Side-chain changes in a minibinder against a Brachyspira VRR-NUC domain protein

The target was a VRR-NUC domain protein from Brachyspira, with the sequence: MTSVDFDSLLKNIEIEQRDPQPLKESDVQALVFKYLENRDLDNHPSLSGIKAKSWGQIKLMKSQSIRKGHPDLMIEEPAGKYQMLYLELKKIGGRLDEYQIAWLKRHIAKGHACSVSYGYYDAIYKIEKYLQGEPIIWEEK

The starting minibinder had the sequence: QITLRELRDLLVESIDEAIAEAREKGSPVYRPLRALRMSISIQEEKRPMSSREMEVAINLFKRYLQ

Computed backbone of the complex, before any changes:
């Protein structure tokens, strides 16, 4: 076991003008996809989080039946009693909207593995717990 | 006081030591520790961890050592 007292060190970080902000949501997604590539895990992103930039994009998204609230990521690897993991990727401090909450409740009730992560490392943790057969299923509160 | 860079270096050293010990003992935390180590490397290729991200990574590391 390490003898390093990380809790004390965290409290004693020098306040620097160069403390970067936590990754924004799109950067979290990009790093998770890089991780999945390095891990060679079958996965598919969802288009539900794409923000339309034009009226034409809005019309196109509707014509493709892009659904509100669908999680950002599907891990297409069977593990434990589940065939795949639905994972919503939030930044640190992010929040679920009402459509995401409704989607999660419906699919968890059907017996799907569904989880929510807050930040890049939390996402990796939940993916790895799922792969070990011990998924962390989202719970409201 | 410690800089973010110094804390990052210490964390990586501590994780690497824990990985080596887990491998030697055949511990079930070997794979989770390797995953955490890889995720740090992937982020650092883009940019350094923030203090908030560092805190999350440290908390996950400590959880595996319990």
């Amino acid at each position: 076991m390490t003898s390093v007292d990380f809790d004390s060190l965290l409290k004693n970080i020098e306040i620097e003008q160069r403390d970067p902000q936590p990754l924004k949501e799109s950067d979290v997604q990009a790093l998770v996809f890089k991780y999945l590539e390095n891990r060679d895990l079958d996965n598919h992103p969802s288009l539900s989080g794409i923000k339309a930039k034009s009226w034409g994009q809005i019309k196109l998204m509707k014509s493709q039946s892009i659904r509100k609230g669908h999680p950002d990521l599907m891990i297409e690897e069977p593990a434990g009693k589940y065939q795949m993991l639905y994972l919503e990727l939030k930044k640190i401090g992010g929040r679920l909207d009402e459509y995401q909450i409704a989607w999660l409740k419906r699919h968890i009730a059907k017996g799907h593995a569904c989880s929510v992560s807050y930040g890049y490392y939390d996402a990796i943790y939940k993916i790895e717990k799922y792969l070990q057969g011990e998924p962390i299923i989202w719970e409201e509160k | 006081q410690i800089t973010l860079r110094e804390l990052r270096d210490l964390l990586v050293e501590s994780i690497d030591e824990a990985i080596a010990e887990a491998r030697e003992k055949g511990s079930p935390v070997y794979r989770p520790l390797r995953a955490l180590r890889m995720s740090i490397s992937i982020q650092e290729e883009k940019r350094p961890m923030s203090s908030r991200e560092m805190e999350v990574a440290i908390n996950l590391f400590k959880r595996y050592l319990q």

Every structure and effect described here was computed, and none has been confirmed by experiment.

1. Judged against the parent, here the starting binder, changing isoleucine 42 to glutamate and glutamine 43 to histidine conferred weaker predicted binding. Both sat in the binder's second helix. Glu42 formed a salt bridge with target Lys34 but gave up the isoleucine's contacts with target Tyr35 and Asn38. His43 kept the hydrogen bond to target Tyr121 and traded target Leu31 for Leu23. The new charge pair apparently did not repay the lost packing.

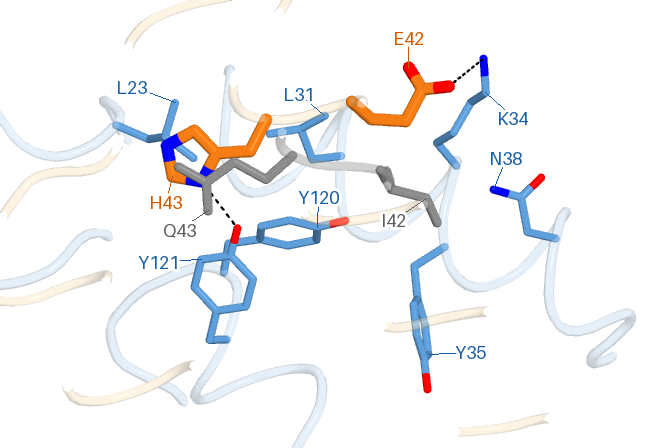
Ile42 to Glu and Gln43 to His near target Lys34, Tyr35 and Tyr121, with old side chains gray, new ones orange and target residues blue. Throughout, dashed lines are the polar contacts of just the one model drawn; the discussion ignores those that don't recur across predictions.

2. The model suggested that changing serine 50 to threonine and alanine 57 to tyrosine greatly loosened binding. Ser50, in the loop before the binder's third helix, had touched target Pro20, and Ala57, within that helix, had faced target Tyr121. Either larger side chain might have crowded its site, but no reliable complex emerged to show this.

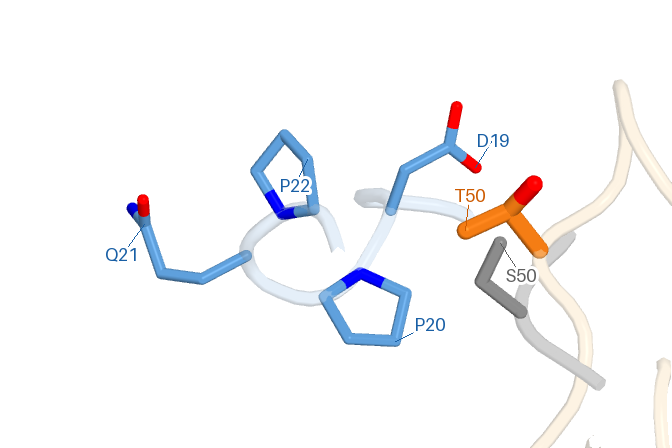
Ser50 to Thr beside target Asp19, Pro20, Gln21 and Pro22.

3. In terms of predicted binding, changing glutamate 21 to tyrosine and isoleucine 42 to leucine was a large step backward. Tyr21, in the binder's first helix, rested against target Met1, which the glutamate had only grazed. Leu42 kept target Lys34 but lost Tyr35 and Asn38, shedding packing without adding a complementary charge. Either change could have been responsible.

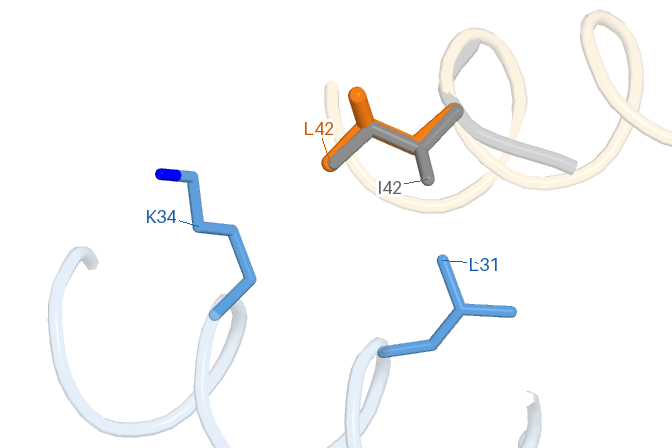
Ile42 to Leu near target Leu31 and Lys34, with the old binder laid onto the new pose.

4. With isoleucine 40 and serine 50 both changed to leucine, binding would probably have been badly compromised. In the parent, the binder's Ile40 lay against target Tyr121 and its Ser50 against target Pro20. The model could not place this design with confidence, so contacts offered no explanation.

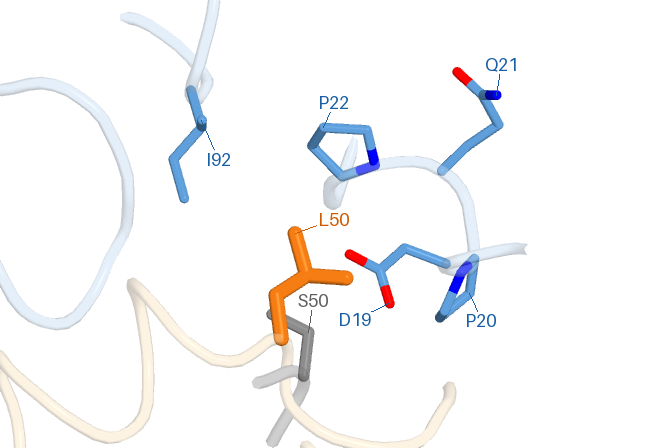
Ser50 to Leu beside target Asp19 through Pro22 and Ile92.

5. Changing methionine 38 to valine and serine 50 to tryptophan rendered the binder far less potent in the prediction. The shorter Val38, in the second helix, lost the methionine's contact with target Tyr35 and only brushed target Asn38. Trp50 covered target Asp19 as well as Pro20, so more contact at the loop did not ensure a better design.

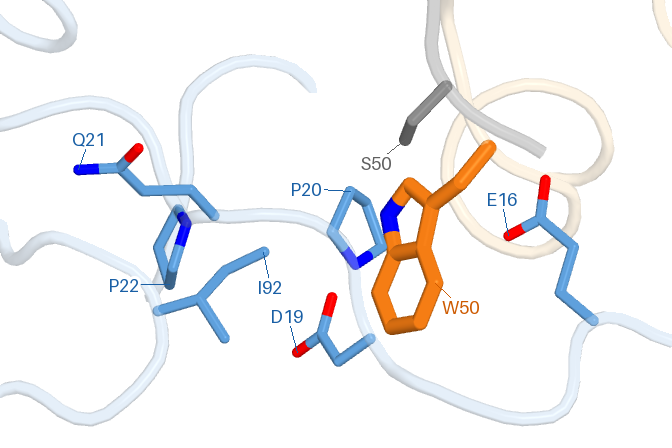
Ser50 to Trp near target Glu16, Asp19, Pro20 and Pro22.

6. Judged against the parent, changing serine 50 to tryptophan and leucine 65 to tyrosine conferred much poorer predicted binding. Leu65, near the binder's end, had touched target Thr2, and no trustworthy pose showed where the new rings went. The recurrence of Ser50 in the losses suggested that its loop favored a small polar residue, though it had never been changed alone.

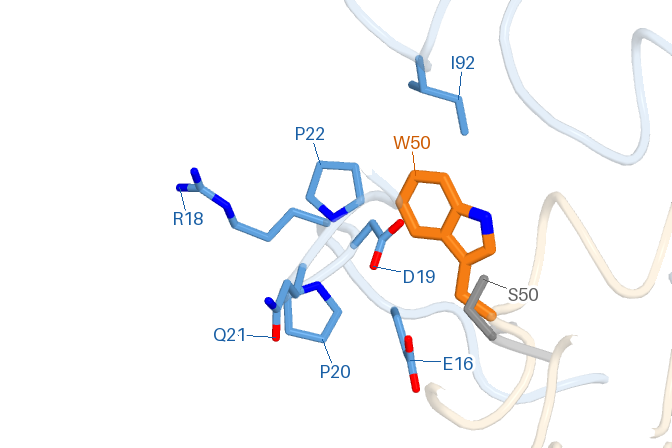
Ser50 to Trp near target Glu16 and Arg18 through Pro22.

7. The model suggested that changing threonine 3 to tyrosine and glutamine 43 to valine sharply loosened binding. The binder's Thr3 had been at the fringe, just reaching target Glu14. Its Gln43, however, had nestled among target Leu31, Tyr120 and Tyr121 and hydrogen-bonded to the last. Valine cannot make that side-chain bond, a plausible cost, although the new pose was too uncertain to tell.

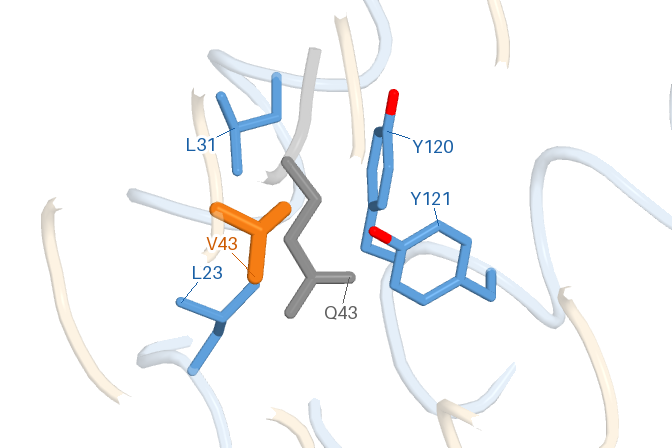
Gln43 to Val among target Leu23, Leu31, Tyr120 and Tyr121.

8. In terms of predicted binding, changing lysine 46 to leucine and arginine 47 to lysine was an improvement. Leu46, at the end of the second helix, gave up a salt bridge with target Asp27 but still lay against that residue and target Leu31, a natural hydrophobic partner. In the following loop, Lys47 preserved the arginine's hydrogen bond to the backbone of target Gln21 and its contact with target Leu23. The binder's Leu36 also reached target Tyr121. Neither change could be credited alone, and this design became the parent.

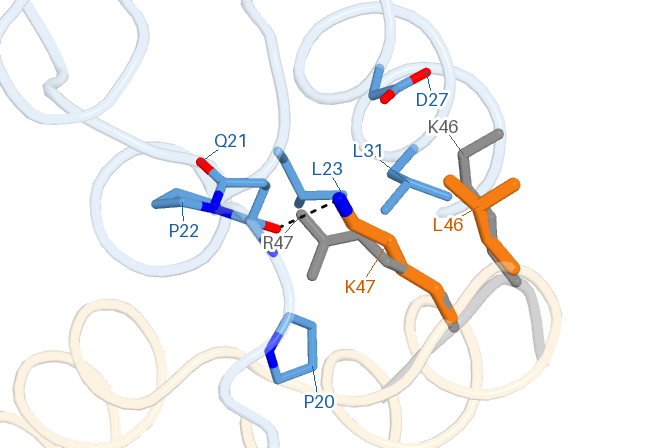
Lys46 to Leu and Arg47 to Lys near target Gln21, Leu23, Asp27 and Leu31.

9. With arginine 52 changed to tyrosine and tyrosine 64 to valine, binding would probably have been improved. Both third-helix positions kept their partners: target Pro22 and Ile92 for Tyr52, and target Tyr125 for Val64. An aromatic ring may have suited the nonpolar proline and isoleucine better than a charged arginine did. Elsewhere, the binder's Lys47 gained a salt bridge with target Asp27, and its Val56 met target Tyr121. Both changes were carried forward into the new parent.

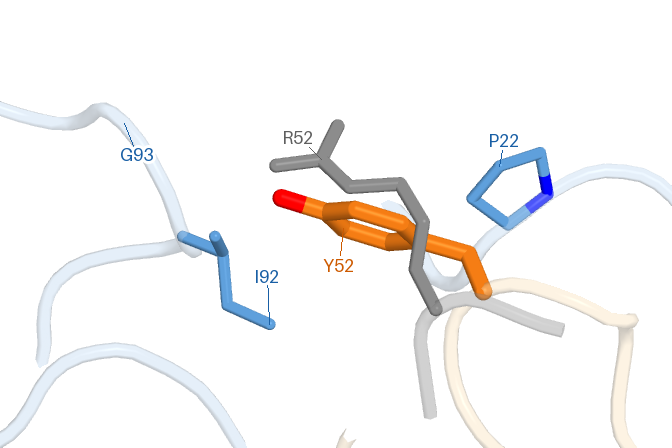
Arg52 to Tyr beside target Pro22, Ile92 and Gly93.

10. Changing serine 50 to glutamate and phenylalanine 61 to arginine rendered the binder much less potent in the model. It adopted a different pose, in which neither new residue held a consistent contact. Phe61, in the third helix, had lain against target Phe6, and a charge was probably a poor substitute in that aromatic pairing. The loss of Ser50 from beside target Pro20 could also have contributed.

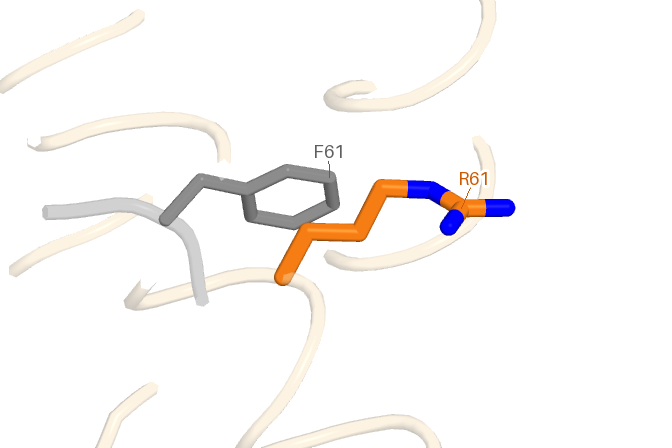
Phe61 to Arg, with the old binder laid onto the new pose and no target residue near enough to draw.

11. Judged against the parent, changing glutamate 45 to alanine and methionine 49 to phenylalanine conferred greatly diminished predicted binding. Ala45, in the second helix, could not keep the glutamate's salt bridge with target Lys34. Phe49, in the loop, still touched target Tyr121, but the binder's Glu53 lost contact with that tyrosine, and its Ser50 left target Pro20.

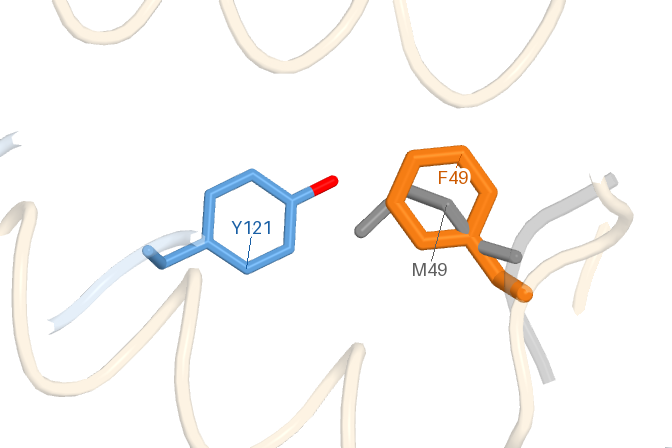
Met49 to Phe against target Tyr121.

12. The modeled complex suggested that changing methionine 49 to phenylalanine and arginine 63 to alanine markedly loosened binding. Ala63, in the third helix, no longer reached target Tyr125. Phe49 again met target Tyr121, and again the binder's Glu53 lost it. The repetition hinted that a rigid ring fitted this spot less well than flexible methionine.

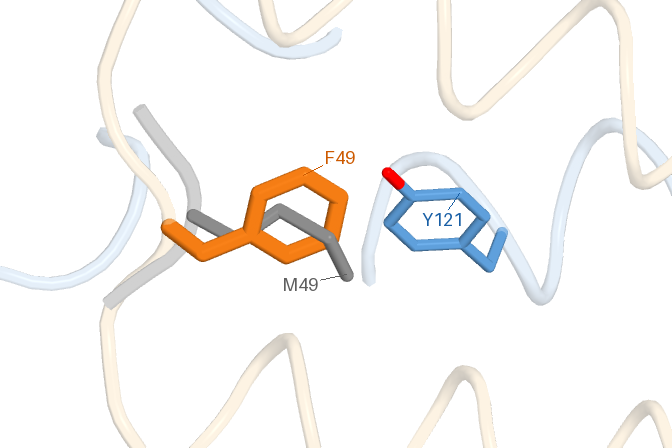
Met49 to Phe next to target Tyr121.

13. In terms of predicted binding, changing leucine 10 to glutamate and serine 51 to alanine was a step backward. Leu10, in the first helix, had rested on target Val4, whereas glutamate only skimmed target Val4, Phe6 and Leu9, a greasy patch ill suited to a charge. Ser51, at the start of the third helix, had hydrogen-bonded to target Asp19 through both backbone and side chain. Alanine, lacking the hydroxyl, kept neither bond.

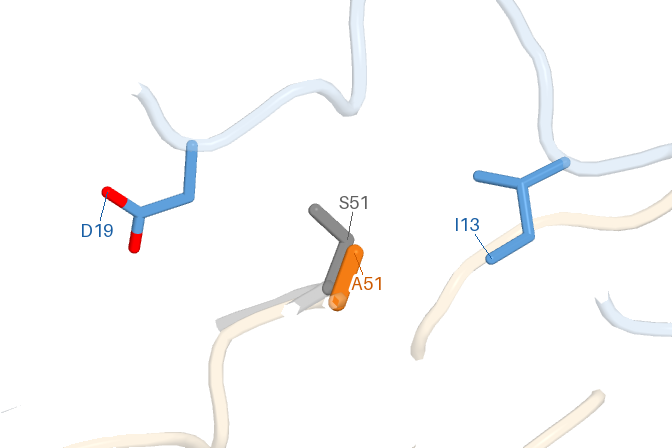
Ser51 to Ala near target Ile13 and Asp19.

14. With serine 50 changed to leucine and phenylalanine 61 to serine, binding would probably have been severely compromised. The model found no dependable arrangement. The binder had lost both its small residue beside target Pro20 and its ring against target Phe6, and the two effects could not be separated.

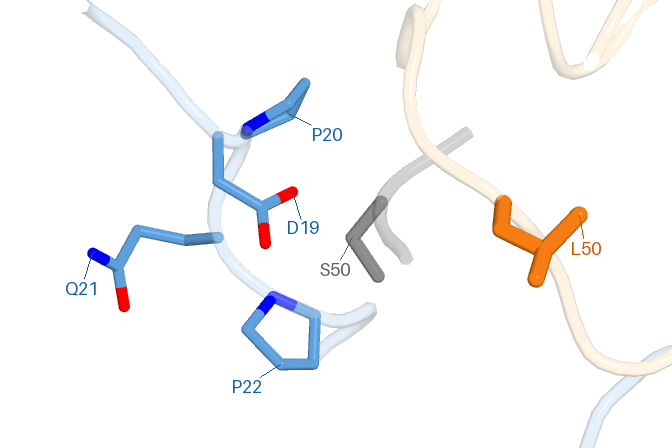
Ser50 to Leu near target Asp19 through Pro22, with the variant laid onto the earlier design's pose.

15. Changing serine 14 to valine and leucine 65 to serine rendered the binder far less potent in the prediction. Ser14, in the first helix, had touched target Phe6, and Leu65 had touched target Met1. A branched valine might have crowded the ring, or serine might have given up useful hydrophobic contact, but the pose was too doubtful to decide.

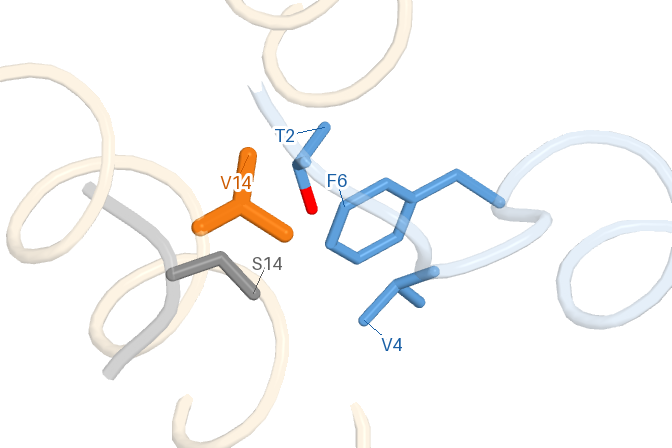
Ser14 to Val near target Thr2, Val4 and Phe6, with the variant laid onto the earlier design's pose.

16. Judged against the parent, changing lysine 47 to arginine and methionine 49 to phenylalanine conferred much weaker predicted binding. Arg47 stayed against target Leu23 but exchanged the salt bridge with target Asp27 for a hydrogen bond to the backbone of target Pro22. Phe49 kept target Tyr121, while the binder's Ile40 lost it. Once more, phenylalanine seemed to disturb another residue's hold on this tyrosine.

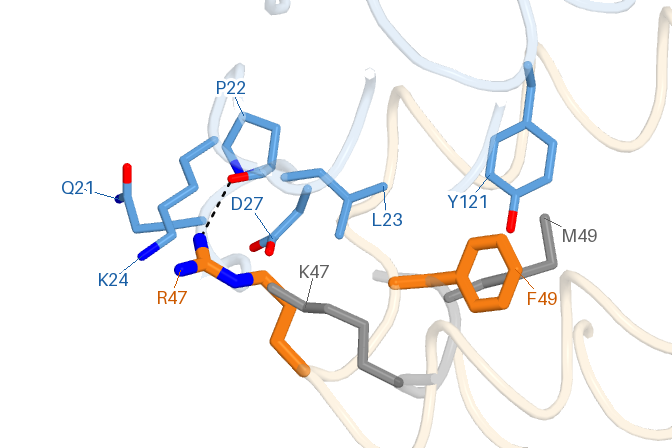
Lys47 to Arg and Met49 to Phe near target Pro22, Leu23, Asp27 and Tyr121.

17. The modeled complex suggested that changing isoleucine 42 to glutamate and leucine 46 to lysine tightened binding. Lys46 left target Leu31 and restored the original salt bridge with target Asp27. Glu42 gave up target Tyr35 and Asn38 and lay against the oppositely charged Lys34, though without a salt bridge. Glu42 had been part of a loss in design 1 and Leu46 part of a gain in design 8, so their value probably depended on the surrounding residues, perhaps including the intact Gln43 here. This design became the parent.

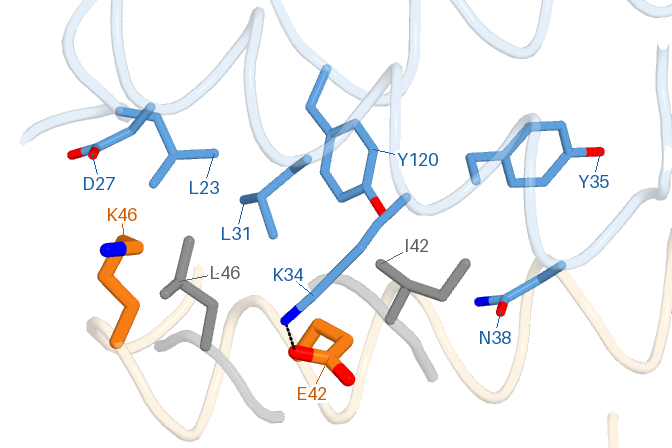
Ile42 to Glu and Leu46 to Lys near target Asp27, Leu31, Lys34 and Tyr35.

18. In terms of predicted binding, changing alanine 57 to leucine and asparagine 59 to valine was neither a clear gain nor a clear loss. Leu57 touched target Tyr121 as alanine had, so the site apparently had room for some extra bulk. Val59 lost only a glancing contact with target Tyr125. The binder's Ser39 also lost its hydrogen bond to target Tyr120, and its Ile40 left target Tyr121. The parent was retained.

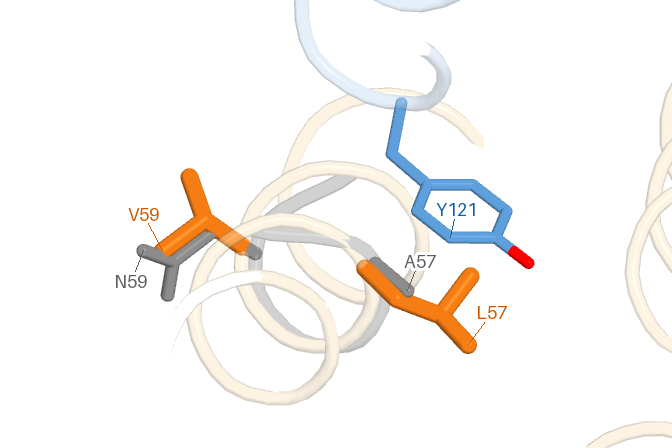
Ala57 to Leu and Asn59 to Val, with target Tyr121.

Design 17 was the best overall, with a confidently modeled interface and far better predicted binding than the start. It differed from the start by Glu42, Lys47, Tyr52 and Val64, and had the sequence: QITLRELRDLLVESIDEAIAEAREKGSPVYRPLRALRMSISEQEEKKPMSSYEMEVAINLFKRVLQ

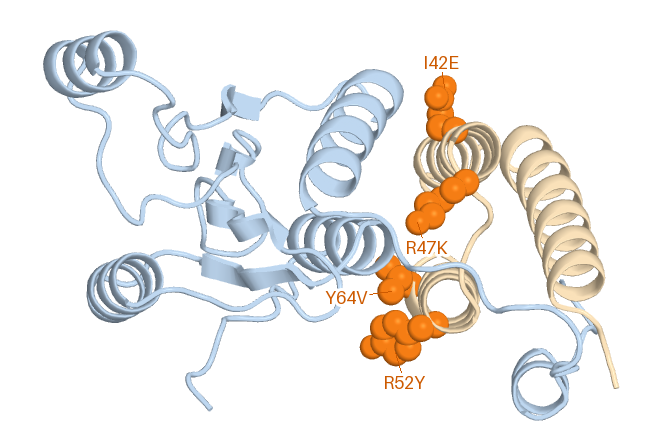
The final complex, with the target pale blue, the binder pale orange and side chains that differ from the start as orange spheres.

What did this target want? With every change made in a pair, single-position preferences remained inferences. The predictions favored a binder that surrounded target Tyr121 with nonpolar side chains, namely Leu36, Ile40, Met49, Val56 and Ala57, while Gln43 supplied a hydrogen bond. The binder's Leu7, Leu11 and Ile58 covered the hydrophobic patch around target Phe6, its Leu60 and Val64 met target Tyr125, and its Tyr52 lay against target Ile92.

Among polar contacts, the predictions favored the binder's Lys46 opposite target Asp27, its Glu42 beside target Lys34, and its Ser39 and Ser51 hydrogen-bonded to target Tyr120 and Asp19, respectively. The binder's Ile2, Lys47 and Glu53 held on to the target's backbone through further hydrogen bonds.

The predictions weighed most consistently against replacing the binder's Ser50 with anything larger and against phenylalanine at position 49. With less evidence, they also disfavored replacing its Gln43, Phe61 or Leu65, removing the hydroxyl of Ser51, or putting a charge against the target's Phe6 patch.